# Nanobody mutations against an Actinomycetes peroxiredoxin

The target is a thioredoxin-dependent peroxiredoxin from Actinomycetes, an enzyme that reduces peroxides. The site spans helices, strands and loops, and includes both charged and hydrophobic side chains.

Target sequence: MLDPGARLPAFALPDQDGTLVSSTSLAGHWALLWWYPRAGSPGCTIEGQELRDRAEQFRAAGCLIVGLSFDTPEENRAWAEEQGFEFPLLSDVDHSVGRLFGVERAPDDQYAAFPLRVSYLVDPAGVVRRTYAVAGVQDHAVSVLSTLTGLRSP

Starting nanobody (VHH): QVQLQESGGGLVQPGGSLRLSCSASGSIFSSSIMGWYRQALGKQRELVANINLVGLPFYIDSVKGRFTISRDNAKNMVYLQMNSLKPEDTAVYFCNARRRPDPIGYKPIYYWGQGTQVTVSS

All structures and binding outcomes here are computed predictions, not measurements. Numbering is sequential along each chain and follows no antibody scheme. Each step mutates the working design, the best nanobody so far.

## Step 1: F58Y, I104L, Y106G

Combining F58Y in CDR2 with I104L and Y106G in CDR3 leaves predicted binding about the same, so the starting design stays. Y58 still touches target A78 and E81, and L104 keeps isoleucine's partners. G106 gives up target R59, C63 and L64, a loss that may be cheap or offset by the other mutations.

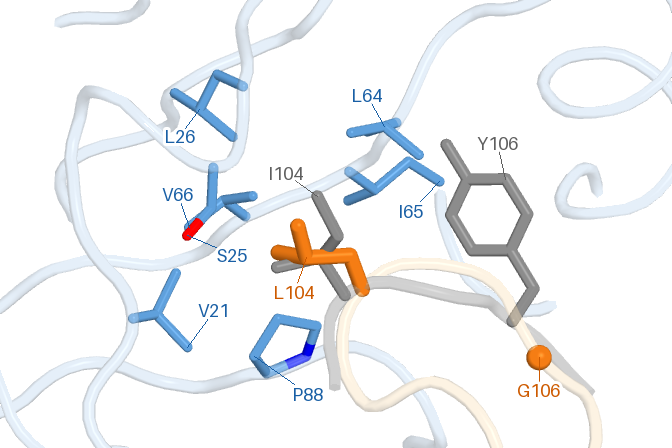
I104L and Y106G near target V21, L26 and L64, with old side chains gray, new ones orange and target residues blue. Dashes in these pictures mark polar contacts in a single prediction; the text goes by what most predictions agree on, which may be fewer bonds.

## Step 2: R98F

With R98F in CDR3, the model finds binding far less likely. The arginine forms a salt bridge with target E81, which phenylalanine cannot make, and the variant has no reliable placement. That charge pair probably anchors the nanobody.

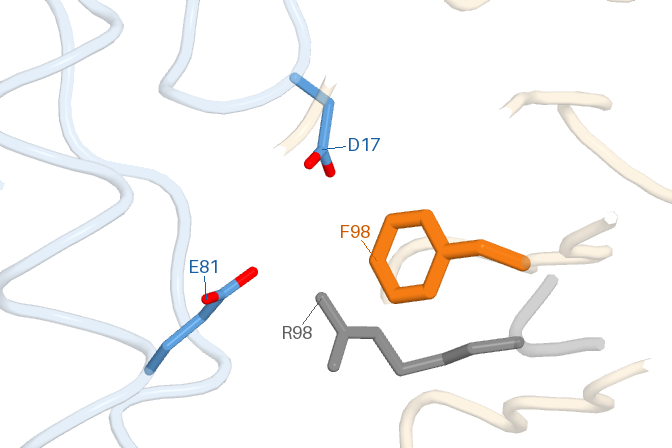
R98F beside target D17 and E81.

## Step 3: I33R, N50T, F58D

I33R in CDR1, with N50T and F58D in CDR2, makes modelled binding much less likely. Beforehand, I33 touches target D17, N50 hydrogen-bonds to target R77 and E81, and F58 lies along the same helix. Afterwards, no convincing complex emerges. Aspartate may repel the helix's glutamates, but its effect is not isolated.

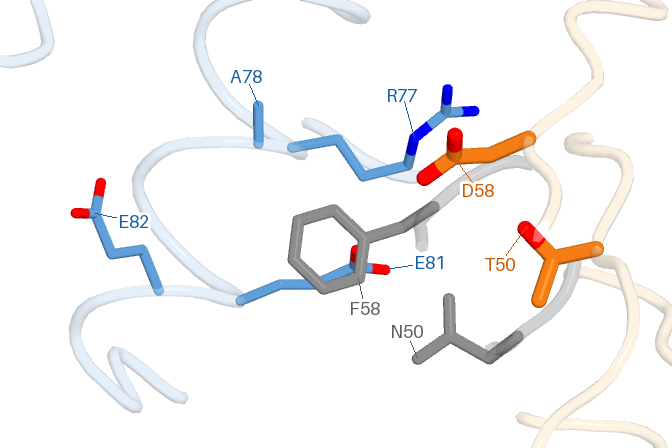
F58D and N50T near target R77, A78, E81 and E82.

## Step 4: N52S, F58Y, P108Y

The N52S, F58Y and P108Y variant is more likely to bind, by the model, and becomes the working design. S52 in CDR2 hydrogen-bonds to the backbone of target D17, while Y58 stays against target A78 and E81. Where proline only rests on target E86, Y108 adds a backbone hydrogen bond to it and also bonds to D17. Binder R100 gains a salt bridge with D17 too. This richer polar network plausibly explains the joint gain.

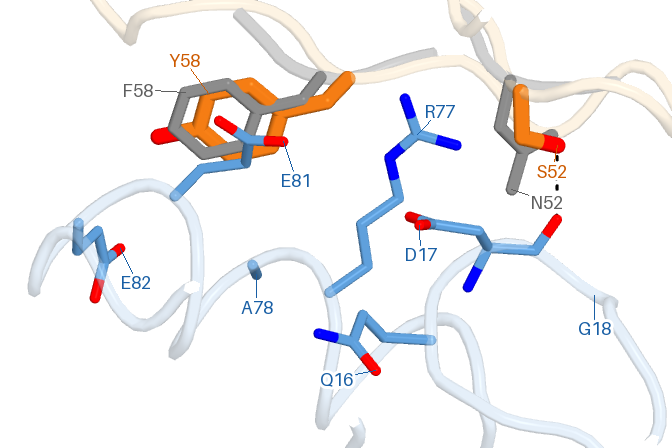
F58Y and N52S near target D17, R77, A78 and E81.

## Step 5: Y108L

Y108L lowers the predicted likelihood of binding. Leucine still touches target E86 but loses the hydrogen bonds to it and to target D17, and binder Y110 also loses its bond to E86. Tyrosine seems to offer more than bulk here.

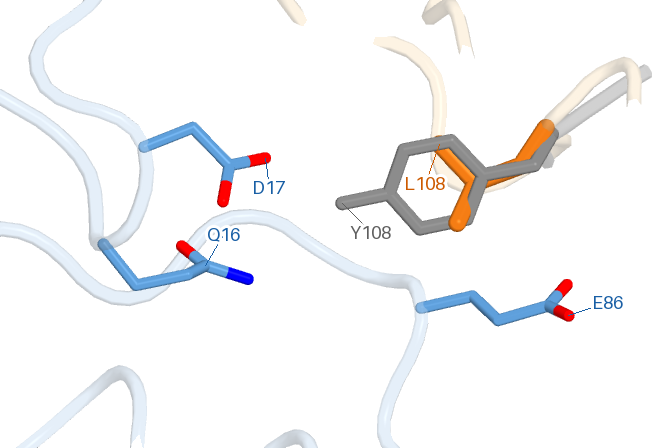
Y108L beside target Q16, D17 and E86.

## Step 6: Y58A

After Y58A, binding is far less likely in the model. The ring covering target A78 and E81 is gone, and the nanobody cannot be placed with confidence. Alanine is probably too short to cover this helix face.

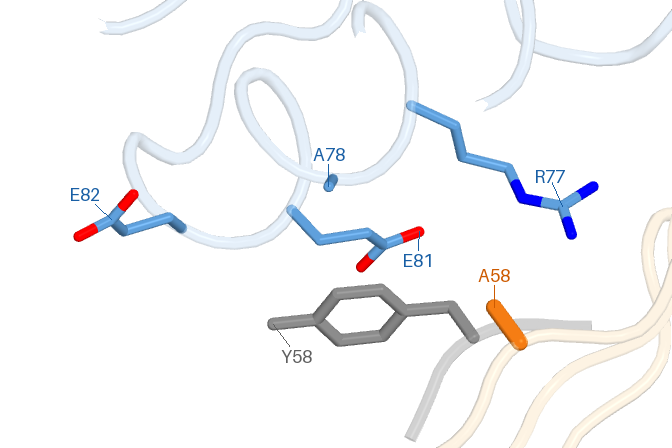
Y58A facing target R77, A78, E81 and E82.

## Step 7: I104L

I104L alone makes little difference to predicted binding and is not kept. Leucine retains target V21, S25 and L64 but loses L26, suggesting that this largely hydrophobic patch accepts either isomer.

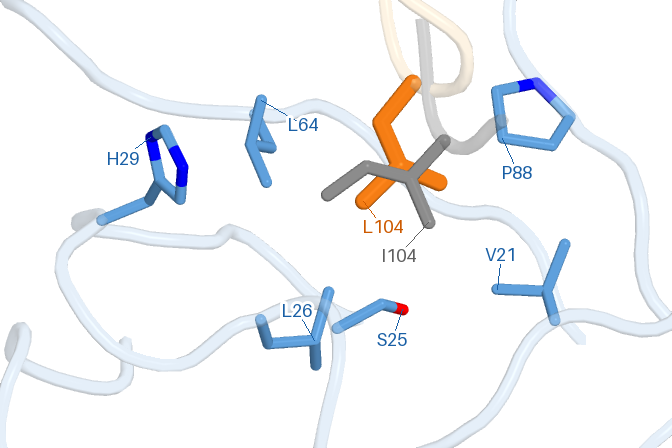
I104L among target V21, S25, L26 and L64.

## Step 8: G105Y

G105Y in CDR3 makes the nanobody more likely to bind, by the model, and is carried forward. Like glycine, the tyrosine only grazes the target, so its own contacts do not explain the gain. It may reshape the loop: binder P103 gains target T19 and binder Y106 gains target A55 and E56, although binder I104 leaves target V21 and L26.

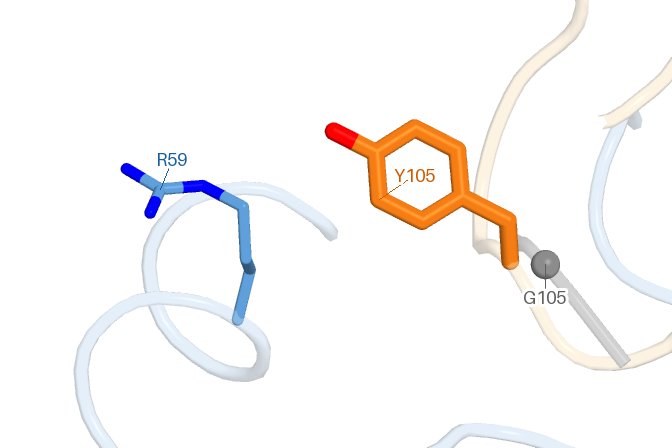
G105Y near target R59.

## Step 9: S52D, Y108F, Y110F

Together, S52D, Y108F and Y110F sharply reduce the modelled chance of binding. No dependable complex is found. The phenylalanines lack the hydroxyls for bonding to target D17 and E86, and D52 brings an acid beside D17. Either effect could contribute.

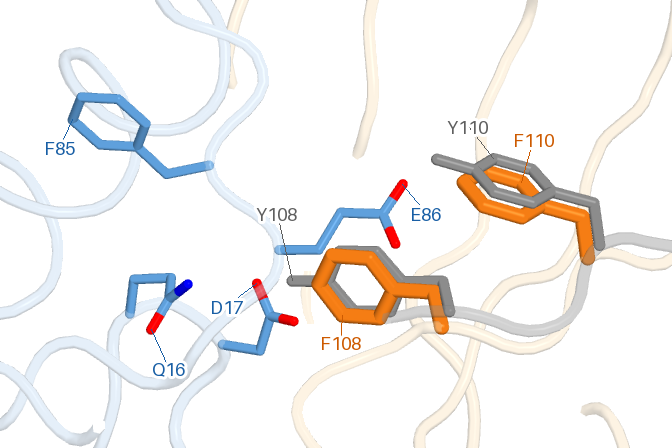
Y108F and Y110F near target D17, F85 and E86.

## Step 10: P103S, Y105R, Y106L

The model rates the P103S, Y105R and Y106L variant far less likely to bind. S103 only brushes target T19, where proline sits against it, and R105 finds no lasting partner. L106 touches target R59 and I65 but lacks tyrosine's hydrogen bonds to target E56 and F87. The loop may be less well seated overall.

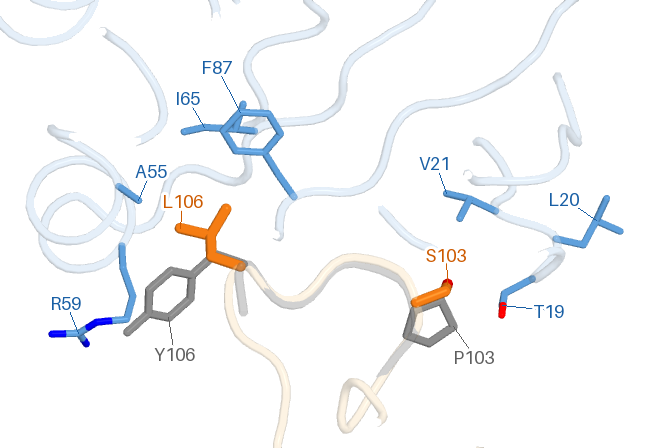
Y106L and P103S near target T19, R59, I65 and F87.

## Step 11: I33V, K107P

I33V and K107P raise the predicted likelihood of binding, and both join the working design. V33 keeps the contact with target D17, while P107 largely gives up lysine's contact with target E86. Binder V54 gains target G18, and binder Y106 trades its hydrogen bonds for one to the backbone of target I65. Proline may stiffen CDR3 usefully, though neither mutation is tested alone.

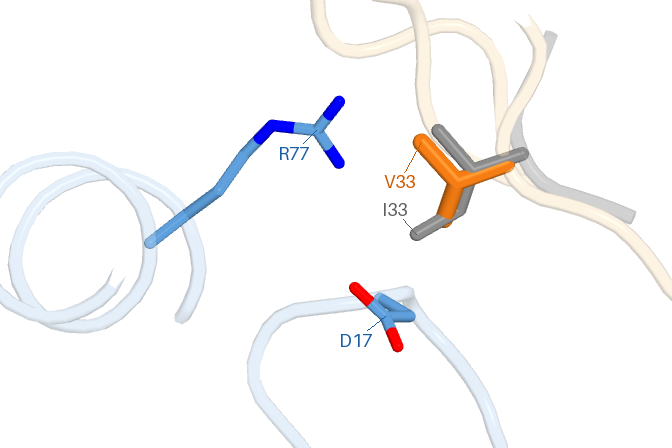
I33V beside target D17 and R77.

## Step 12: R98D, R100V, Y106L

With R98D, R100V and Y106L, predicted binding becomes much less likely. The variant has no reliable placement. It removes the salt bridges of R98 to target D17 and E81 and of R100 to target D15, along with the ring against target I65 and F87. Lost charge complementarity is a probable cause.

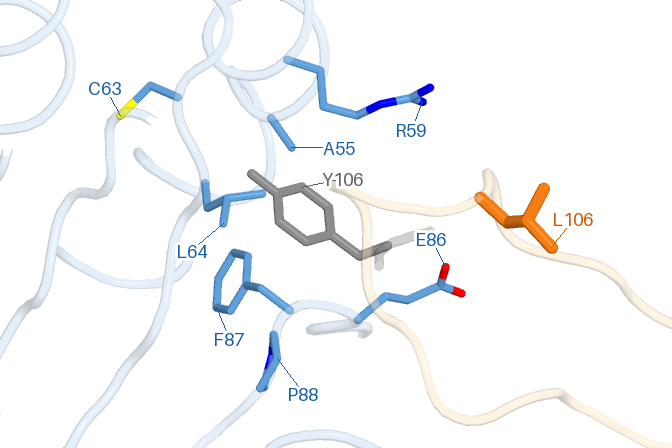
Y106L, laid onto the earlier design's pose, near target R59, L64 and F87.

## Step 13: V33Y, I104Y

V33Y with I104Y leaves the nanobody far less likely to bind, according to the model. Large rings replace compact side chains against target D17 and against target S25 and L64, respectively, and no convincing complex results. Either site may be overcrowded.

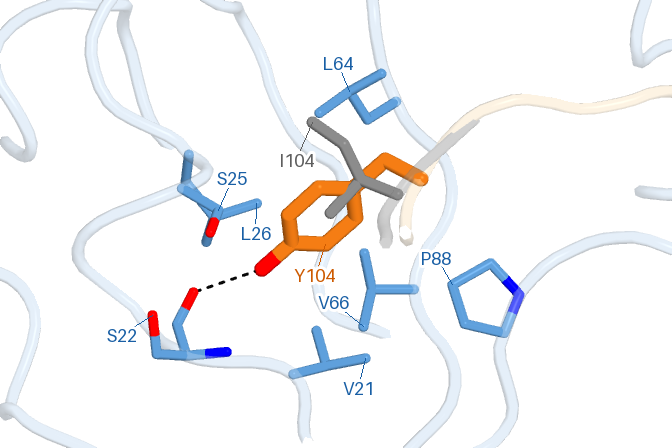
I104Y among target V21, S25, L26 and L64.

## Step 14: V54L, Y105F

The V54L and Y105F pair makes binding less likely in the model. L54 still touches target G18, and F105 gains target H29 and L64, where tyrosine has no steady partner. Binder Y110 no longer rests against target E86, but the contacts give no clear explanation.

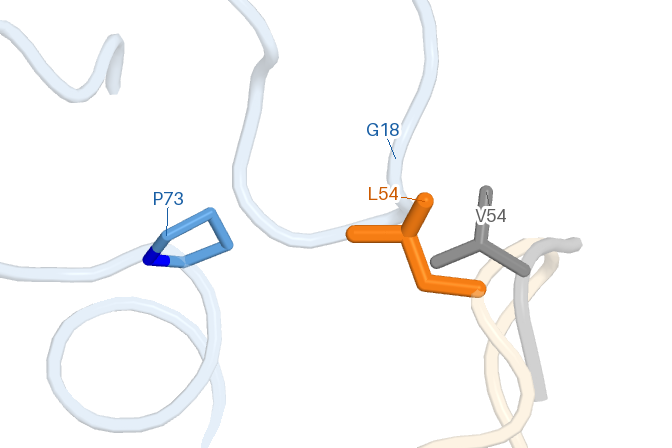
V54L near target G18 and P73.

## Step 15: L56E, Y106M

L56E in CDR2 and Y106M cut the predicted chance of binding steeply. Leucine only skims the target, whereas E56 presses against target E74, probably causing repulsion. M106 keeps target I65 and F87 but loses the hydrogen bond to the I65 backbone, which may add to the cost.

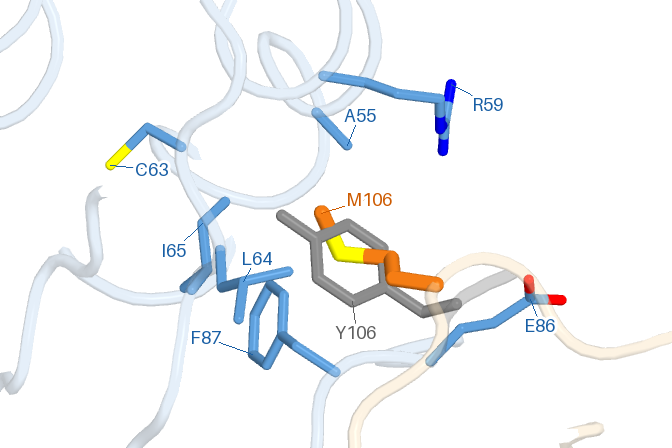
Y106M near target R59, I65 and F87.

## Step 16: L53E, Y106V, Y108K

Carrying L53E, Y106V and Y108K, the nanobody is far less likely to bind, by the model. E53 in CDR2 loses the backbone pairing with target D17, and V106 loses target I65 and F87. K108 bonds to the backbone of target E86 but leaves D17. The interface appears to loosen in several places.

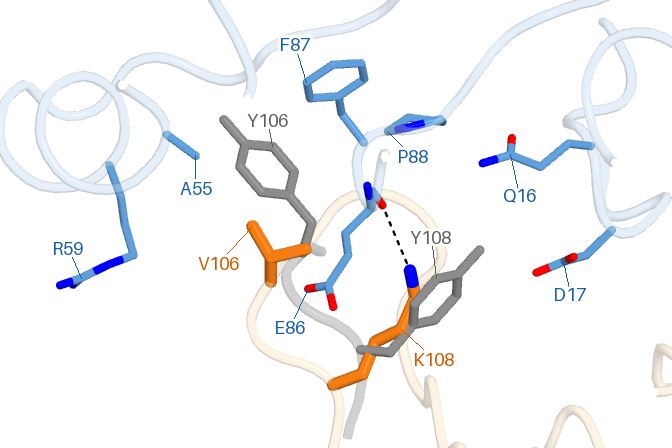
Y106V and Y108K near target D17, R59, E86 and F87.

## Step 17: Y58K

Y58K makes modelled binding less likely. Lysine forms a salt bridge with target E81 but gives up the ring's packing against it and target A78. Since alanine fares far worse than tyrosine, a long charged side chain seems only a partial substitute for an aromatic one.

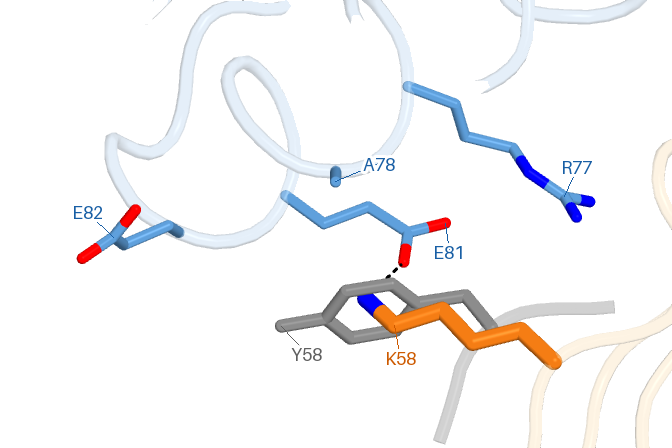
Y58K facing target R77, A78, E81 and E82.

## Final design: I33V, N52S, F58Y, G105Y, K107P, P108Y

The best design combines the mutations of steps 4, 8 and 11. By the model, it is far more likely to bind than the start, and its interface is confidently predicted.

Final sequence: QVQLQESGGGLVQPGGSLRLSCSASGSIFSSSVMGWYRQALGKQRELVANISLVGLPYYIDSVKGRFTISRDNAKNMVYLQMNSLKPEDTAVYFCNARRRPDPIYYPYIYYWGQGTQVTVSS

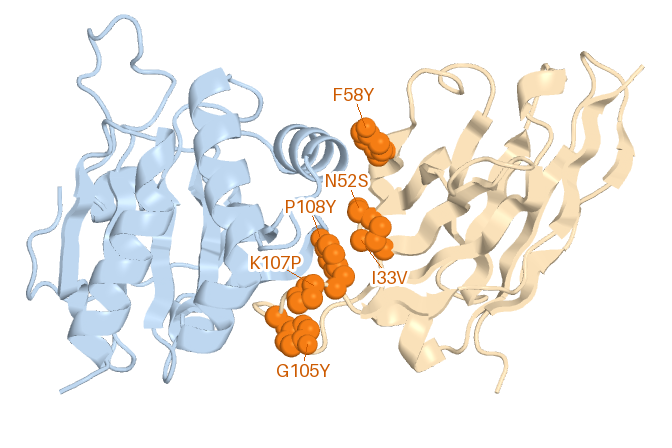
The final complex, with the target pale blue, the binder pale orange and side chains that differ from the start as orange spheres.

## What the target wants from a binder

The predictions favor positive charges and hydrogen-bond donors facing target D15, D17, E81 and E86. On the binder, these are arginines at 98 and 100, tyrosines at 108 and 110, and asparagine at 50. Single mutations directly support R98, Y108 and an aromatic ring at 58 against target A78 and E81.

The favored binder also has compact residues at 33 and 52, isoleucine or leucine at 104, and Y105 and P107, which may shape CDR3. Y106 contacts the target backbone, but its importance is uncertain: it is never changed alone, and one combination tolerates glycine there.

The predictions argue against removing the charge at binder position 98 or the ring at 58 or 108. On the weaker evidence of combined mutations, they also disfavor bulky rings at 33 and 104, loss of the hydroxyls at 108 and 110, and new acidic residues facing the target's own acids.